# A nanobody against a Kribbella MoaF-related protein

A tryptophan sat on one of the target's strands, with a tyrosine and a glutamate close by and a proline- and threonine-containing loop alongside. The target was a MoaF-related domain-containing protein from Kribbella (possibly a single domain of it), and the binder was a nanobody. All structures and effects on binding here came from computer prediction, not from the bench.

Target: MKLIGHRVRVSYDSGAEYQVEYLSADKLRWSAVAGPTTGNSGIEEPTILELRDGVYWLNWLEADGTSISQVLDLNDLSLSEFSTYTTDTGDREKSFQQPAVVVLEQ

Starting nanobody: QVQLVESGGGLVQPGGSLRLSCAASGFTVEDYTMAWFRQAPGKEREGVSWLNGNTGLTTYVDSVKDRFTISRHNANNTVYLQMNMLKPEDTAIYYCAAGKSTGPFFLPSQWKYWGQGTQVTVSS

Co-folded model of the target and the binder:
Amino acid sequence: MKLIGHRVRVSYDSGAEYQVEYLSADKLRWSAVAGPTTGNSGIEEPTILELRDGVYWLNWLEADGTSISQVLDLNDLSLSEFSTYTTDTGDREKSFQQPAVVVLEQ
Amino acid sequence: QVQLVESGGGLVQPGGSLRLSCAASGFTVEDYTMAWFRQAPGKEREGVSWLNGNTGLTTYVDSVKDRFTISRHNANNTVYLQMNMLKPEDTAIYYCAAGKSTGPFFLPSQWKYWGQGTQVTVSS
């Protein structure tokens, strides 16, 4: 899977930005480099499926119960993300976003 | 008892400056991510600036970058927002908030404490 070893910068409309490194078929590392959580970092364990050449579907759960589902297309540098999370009233909410992606040099 | 109390809002002409203060009691501002939010008439509340409690780093939305500066003064447990080169689109109620996150983003519930807000009006 040619995704492994790539590093990307992901930029959201909110101004939040992350550097993401795809370490293995089931591990990625992220670092917040802009936005409210700047300086935080973590490791996630995605399930990754190659839908077609250069197009990946990544799914994972975060420790707080947030779910993330992404389709990353390295051919056109597009990312579509669906997420779910728990609100302050205990309800489950969803979000759909298409942040900008740039591939970073090794 | 936890409180956040904003002050320093008012009416100002375009191009002017204001400094907002957020006095905190019942917790130490150094232990939280402190933030300013604003809500303009007819719009959803939006984040403006953040000061990360873990790293001390500051961030801003693009629309206020280079005009607004968030800071904190630990000895008086107060957070500030210096607003320069004010524009009519900065007109809003400004809220101070405190939260904690170790993840990639803040969930709505992680903004645990909120002030009552202070009005900023920019008009000629």
């Amino acid at each position: 899977m040619k995704l492994i070893g790539h590093r990307v910068r992901v930029s959201y409309d909110s101004g939040a930005e992350y550097q993401v490194e795809y370490l293995s078929a089931d591990k990625l590392r992220w670092s917040a480099v802009a936005g409210p959580t700047t300086g935080n970092s973590g490791i996630e364990e995605p399930t990754i499926l190659e839908l077609r050449d250069g197009v990946y579907w990544l799914n994972w759960l975060e420790a707080d119960g947030t779910s993330i589902s992404q389709v990353l297309d390295l051919n056109d540098l597009s990312l579509s993300e669906f997420s779910t999370y728990t609100t302050d009233t205990g309800d489950r909410e969803k979000s759909f976003q298409q942040p900008a992606v740039v591939v970073l040099e090794q | 008892q936890v409180q956040l109390v904003e002050s320093g809002g008012g009416l100002v002409q375009p191009g002017g400056s204001l400094r907002l203060s957020c006095a905190a009691s019942g917790f130490t501002v150094e232990d939280y991510t402190m933030a300013w939010f604003r809500q303009a008439p007819g719009k959803e509340r939006e984040g403006v600036s953040w000061l990360n409690g873990n790293t001390g780093l500051t961030t801003y939305v693009d629309s206020v970058k280079d005009r607004f500066t968030i800071s904190r003064h630990n000895a008086n447990n107060t957070v500030y927002l210096q607003m320069n080169m004010l524009k009519p689109e900065d007109t809003a109620i400004y809220y101070c908030a405190a939260g904690k996150s170790t993840g990639p983003f803040f969930l709505p519930s992680q903004w645990k404490y909120w002030g009552q807000g202070t009005q900023v009006t920019v008009s000629s």

Numbering runs sequentially along each chain, not by an antibody scheme. Every mutation was in the binder, and each mutant was compared with the parent, meaning the best design up to that point.

## CDR3 and the acidic residues

For the P104R/L107P/Q110R mutant, predicted binding grew stronger. In CDR3, R104 kept the proline's backbone hydrogen bonds to target Y18 and T37 and its packing against Y18, W30 and E62, and added a salt bridge to E62. Q110 had made no lasting contact, whereas R110 paired with target D64 and hydrogen-bonded to T66 and the backbones of D64 and T86. P107 still touched target Y85 but lost the leucine's contact with D64. Charge complementarity probably helped, though no mutation was tested alone. This became the parent.

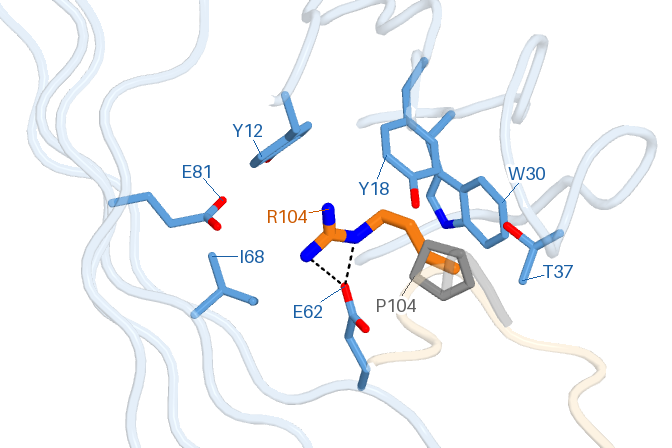
P104R near target Y18, W30 and E62, with the old side chain gray, the new one orange and target residues blue. In every panel, a dashed line is a polar contact in that particular model; a bond that most other predictions lack is treated as absent in the text.

## The proline loop and the tryptophan patch

Think of W50V/T55Q/F106Q as a large downgrade to predicted binding. Binder W50 in CDR2 and F106 in CDR3 had both rested against target P36, while T55 hydrogen-bonded to the target's T38 backbone. The mutant could not be placed reliably. Aromatic rings pack well against proline, so removing both was a plausible cause.

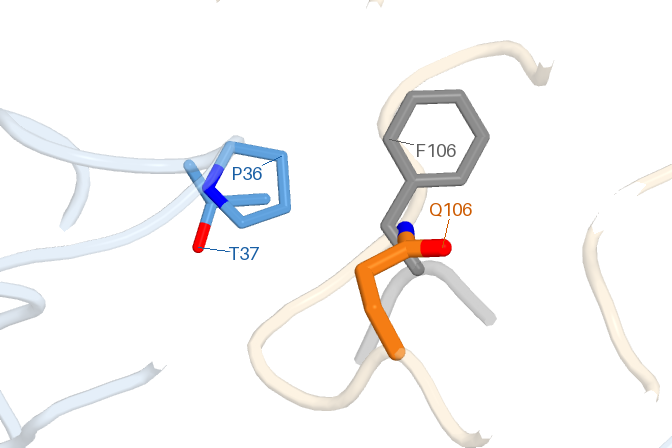
F106Q beside target P36 and T37.

Introducing N54H/R104I/F105I sharply decreased predicted affinity and left the binding mode uncertain. N54 had only grazed target N40, so the CDR3 mutations were likelier suspects. Isoleucine could not reproduce R104's salt bridge to target E62, and it offered target Y85 no ring in place of F105.

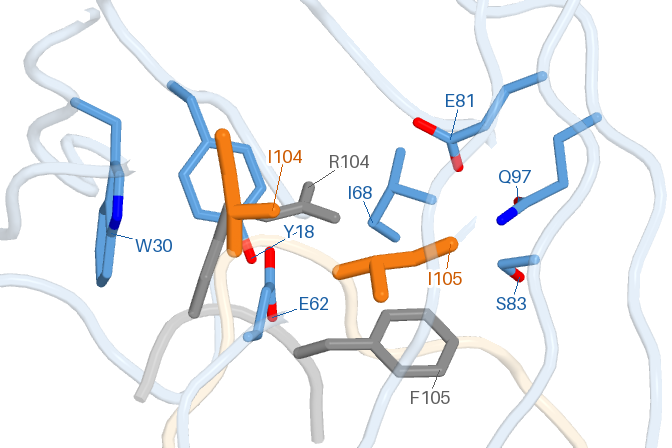
R104I and F105I with target Y18, W30, E62 and Q97.

For the T102S/W111F mutant, modelled binding strengthened. Both CDR3 positions were peripheral. S102 brushed target W30 and N40 as the threonine had, and F111 kept a faint contact with target P36 while losing one with D88. The contacts did not explain the gain, but both mutations were carried forward.

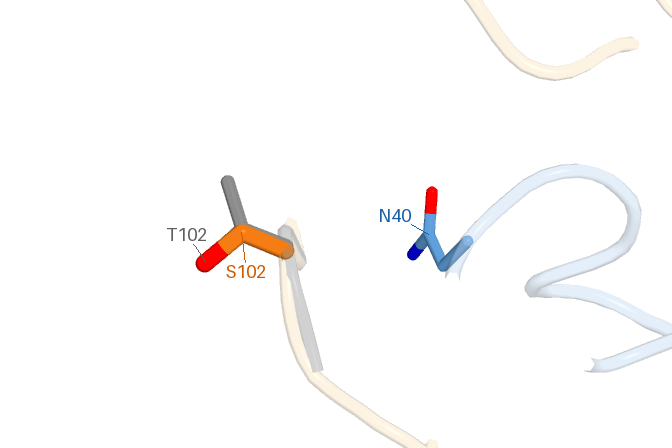
T102S next to target N40.

L57F/T58V/R104Q was a downgrade to predicted binding. In CDR2, F57 extended the leucine's contact from target T38 to G39, and position 58 stayed off the interface. Q104 preserved the arginine's packing and backbone bonds but met target E62 with a hydrogen bond instead of a salt bridge. Losing the charge was the most apparent cost.

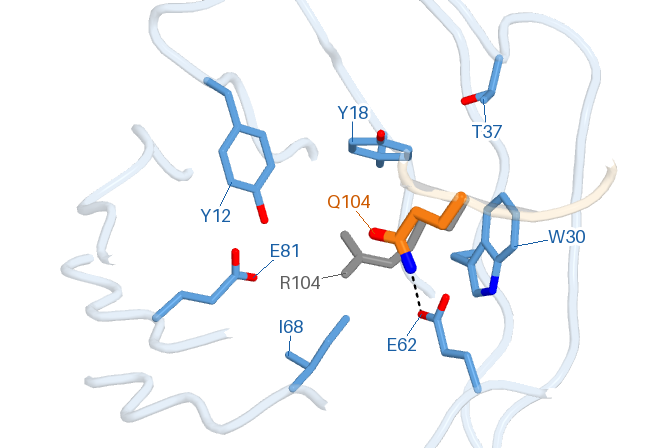
R104Q among target Y18, W30 and E62.

## CDR3 from target N40 to Y85

Introducing G103P/R104H/P107E greatly lowered predicted affinity, and no dependable complex emerged. G103 had bonded through its backbone to target N40, an arrangement that rigid proline, with no amide hydrogen, might disturb. Histidine was a short, mostly neutral substitute for R104, and E107 replaced a ring contact on target Y85 with an acid near an already acidic surface.

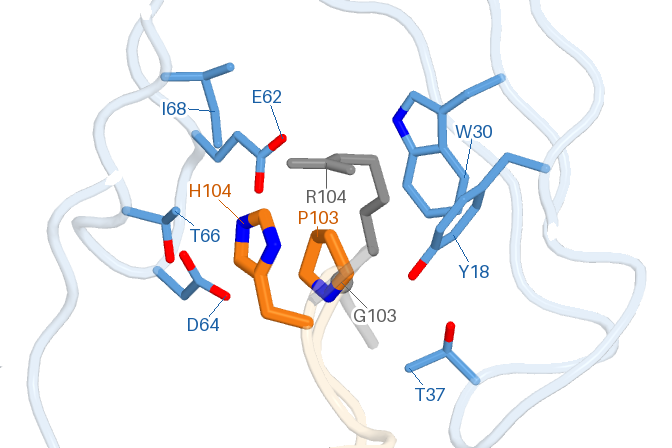
R104H and G103P, laid onto the parent's pose, near target W30, E62 and D64.

For L57I/G103N/F106H, computed binding weakened a great deal. N103 kept the backbone bond to target N40 and even reached D64. However, I57 barely reached target T38, where leucine had sat firmly, and H106 made only glancing contact with target P36 and T37. This suggested that a looser hold on that loop outweighed the added contact.

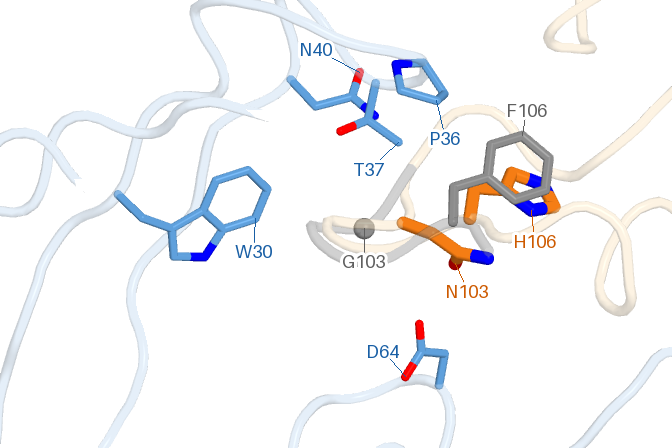
G103N and F106H with target P36, T37, N40 and D64.

P107K/R110S amounted to a major downgrade in the prediction, with no trustworthy pose. Serine was too short and lacked the charge to replace R110's bonds to target D64, T66 and T86, while lysine removed the proline lying against target Y85. Moving the positive charge to another position evidently did not compensate.

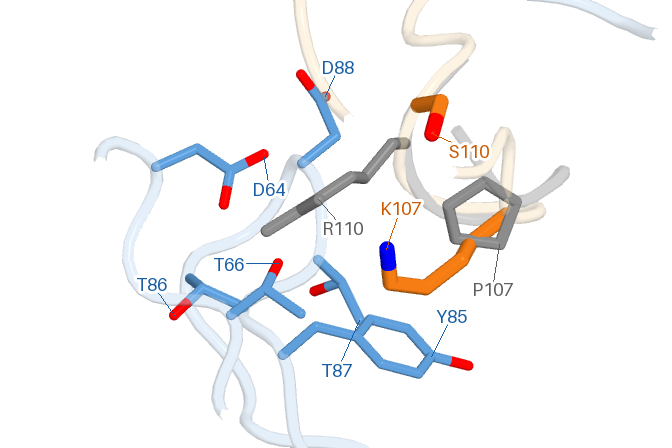
R110S and P107K, overlaid on the parent's pose, near target D64, T66 and Y85.

Introducing G103E/P107A/K112Q also cut predicted affinity steeply, leaving the pose unresolved. The mutations replaced the glycine bonded to target N40, the proline on Y85 and the lysine against D88. Adding an acid while removing a base probably suited this acidic site poorly.

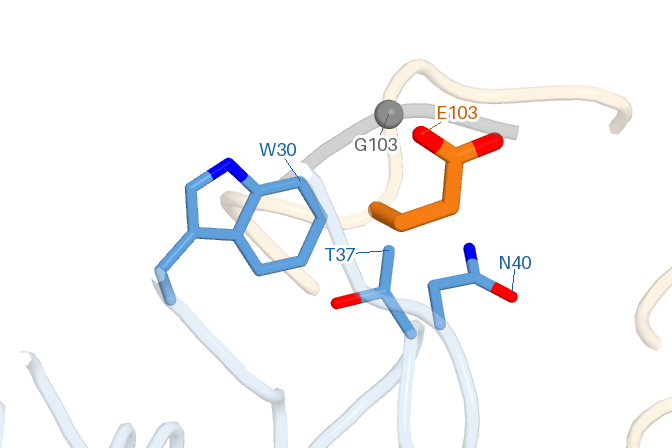
G103E, superimposed on the parent's pose, near target W30, T37 and N40.

## The edge near target D88

For the S102Y/S109A/F111L mutant, predicted binding weakened. A109 kept its contact with target T87 and its backbone bond to D88, but lost the serine's hydrogen bond to E93. Y102 only skimmed target N40, and L111 traded a faint contact with target P36 for one with D88. Binder S101 also lost its backbone bond to target N40, perhaps because the bulky tyrosine next door shifted the loop.

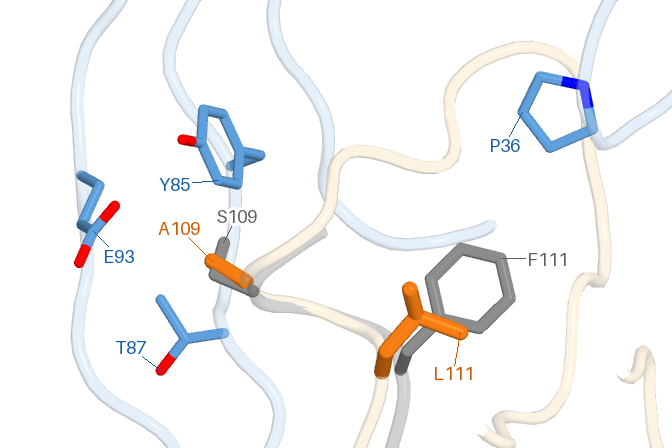
S109A and F111L with target P36, T87 and E93.

Think of G56D/S101H/S109G as an upgrade to predicted binding. H101 lay against target D64 and hydrogen-bonded to it, while S102 took over the backbone bond to target N40. Binder N52 gained packing against target T37, and D56 in CDR2 made no persistent contact. G109 kept only the backbone bond to target D88, so the serine's bond to E93 was dispensable here and was a doubtful explanation for the previous mutant's loss. This became the parent.

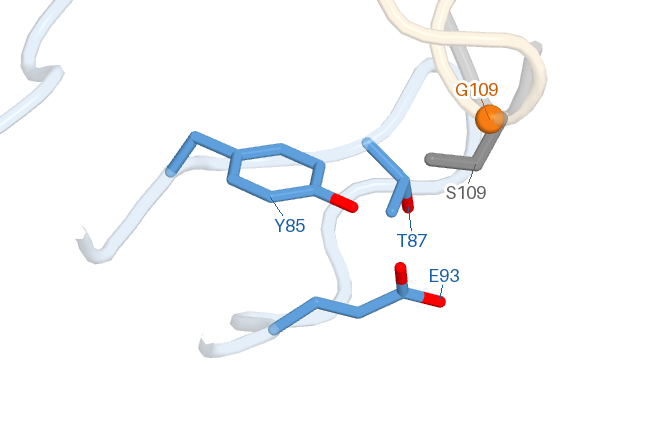
S109G near target Y85, T87 and E93.

Introducing S102N/R110Y/K112Y markedly decreased modelled affinity, and the binder found no convincing placement. S102 had bonded to target N40 through its backbone, which asparagine could in principle still do. The tyrosines, though, removed positive charges from beside target D64 and D88, which seemed the greater cost.

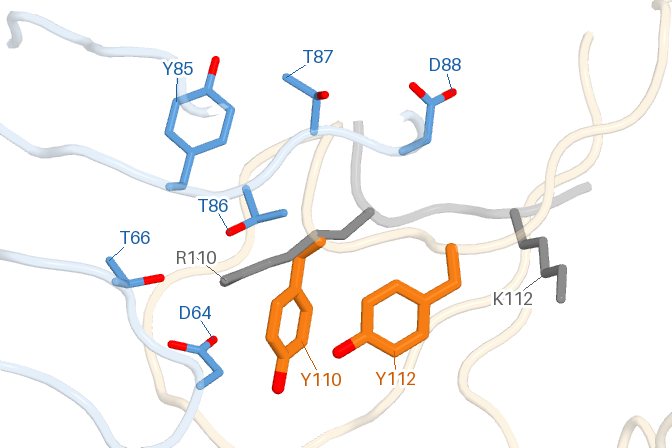
R110Y and K112Y near target D64, T66 and D88.

## The surface around target T37 and N40

For N52L/G103K/F106L, predicted binding fell a long way. In CDR2, N52 had hydrogen-bonded to target N40 and the backbones of T37 and T38. Leucine lay against target P36, T37 and T38 but made none of those bonds, and binder T55 and L57 lost their contacts too. L106 held target P36 but not T37. K103 kept the backbone bond to target N40 and added contact with W30, apparently too little to offset the loosened loop.

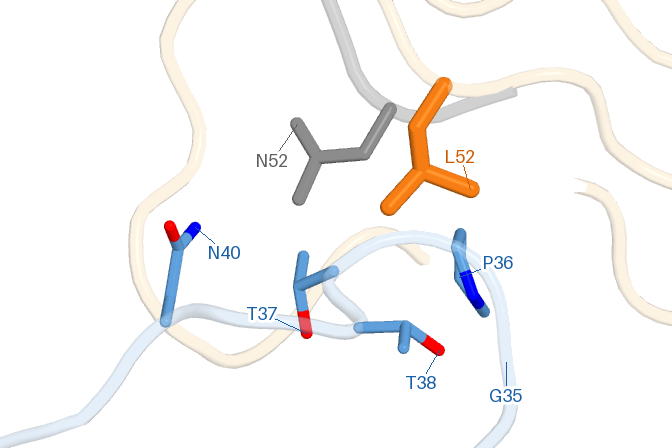
N52L against target P36, T37, T38 and N40.

G103Y/R104W/F105N was a severe downgrade to computed binding, with no credible pose. It put two large rings where glycine and arginine had met target N40 and E62, and replaced the phenylalanine on target Y85 with a small amide. Crowding, lost charge and lost packing could all have contributed.

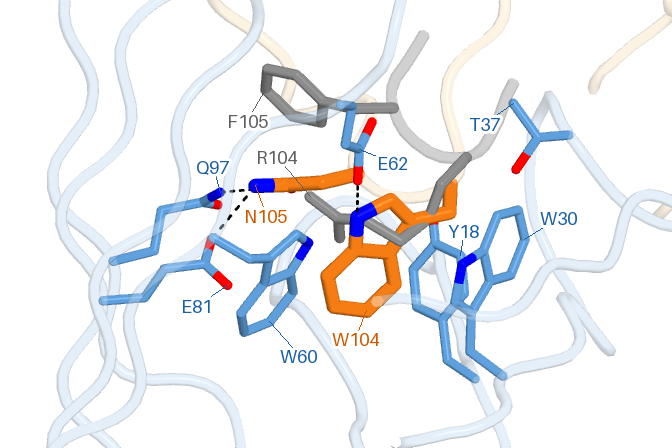
R104W and F105N with target Y18, W30 and E62.

Introducing N52E/R104Q decreased predicted affinity drastically and left the pose undetermined. An earlier mutant carrying R104Q had still docked, so suspicion fell on N52E, although the backgrounds differed. Unlike asparagine, a glutamate side chain cannot donate hydrogen bonds to the target loop's backbone carbonyls.

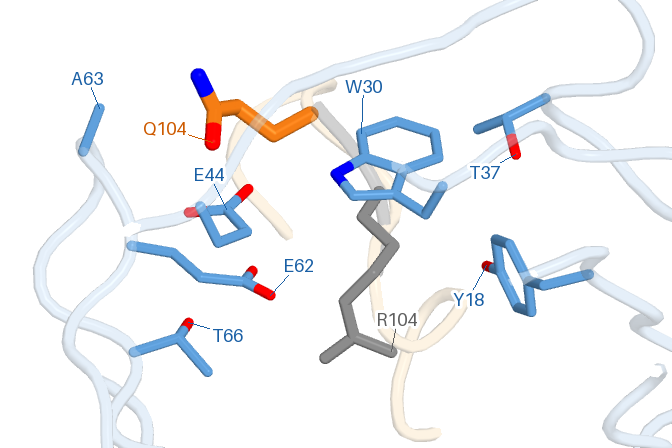
R104Q near target Y18, W30, T37 and E62.

For T55L/G103R/R110M, expected binding shrank greatly, again without a reliable pose. Leucine lacked the hydroxyl of T55, which had bonded to the target's T38 backbone, and methionine could not pair with target D64 as R110 had. An arginine in place of the glycine by target N40 did not make up for them.

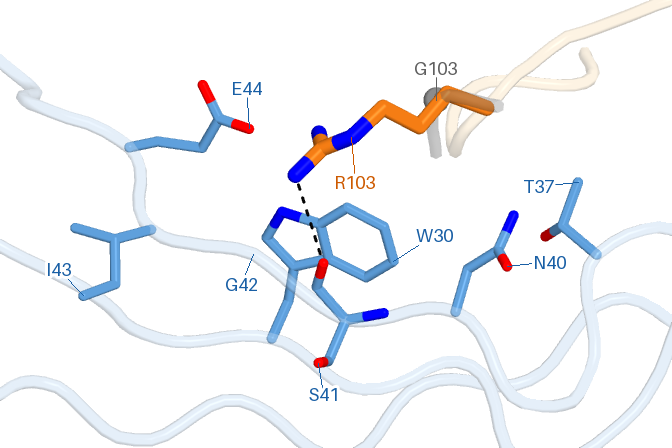
G103R near target W30, T37 and N40.

## What this target wants

The best design carried G56D/S101H/T102S/P104R/L107P/S109G/Q110R/W111F. It was predicted to bind far better than the starting nanobody, with a confidently modelled interface.

Final nanobody: QVQLVESGGGLVQPGGSLRLSCAASGFTVEDYTMAWFRQAPGKEREGVSWLNGNTDLTTYVDSVKDRFTISRHNANNTVYLQMNMLKPEDTAIYYCAAGKHSGRFFPPGRFKYWGQGTQVTVSS

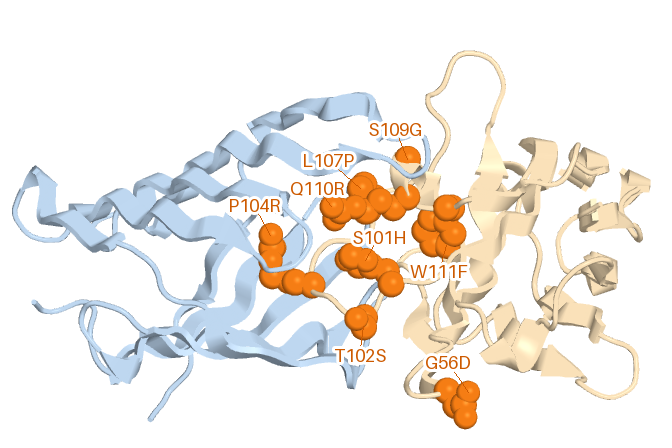
The final complex, with the target pale blue, the binder pale orange and side chains that differ from the start as orange spheres.

Since mutations always came in groups, preferences at single positions remained inferences. The predictions favored arginines at binder positions 104 and 110, paired with target E62 and D64, with R104 also lying against target Y18 and W30. H101 on target D64 and K112 on target D88 complemented them. Binder F105 and P107 supplied rings against target Y85.

On the target loop from G35 to G39, they favored aromatic W50 and F106 around the proline, L57 against target T38, and short polar N52 and T55 bonding to the backbone. Small residues suited binder positions 102, 103 and 109, which bonded to target N40 and D88 through their main chains.

The things to avoid were removing either arginine, adding acids at contact positions, and giving up the aromatic packing or hydrogen bonds on the target loop. Every mutant that replaced G103 was also predicted to bind far worse, so glycine was the safest choice there.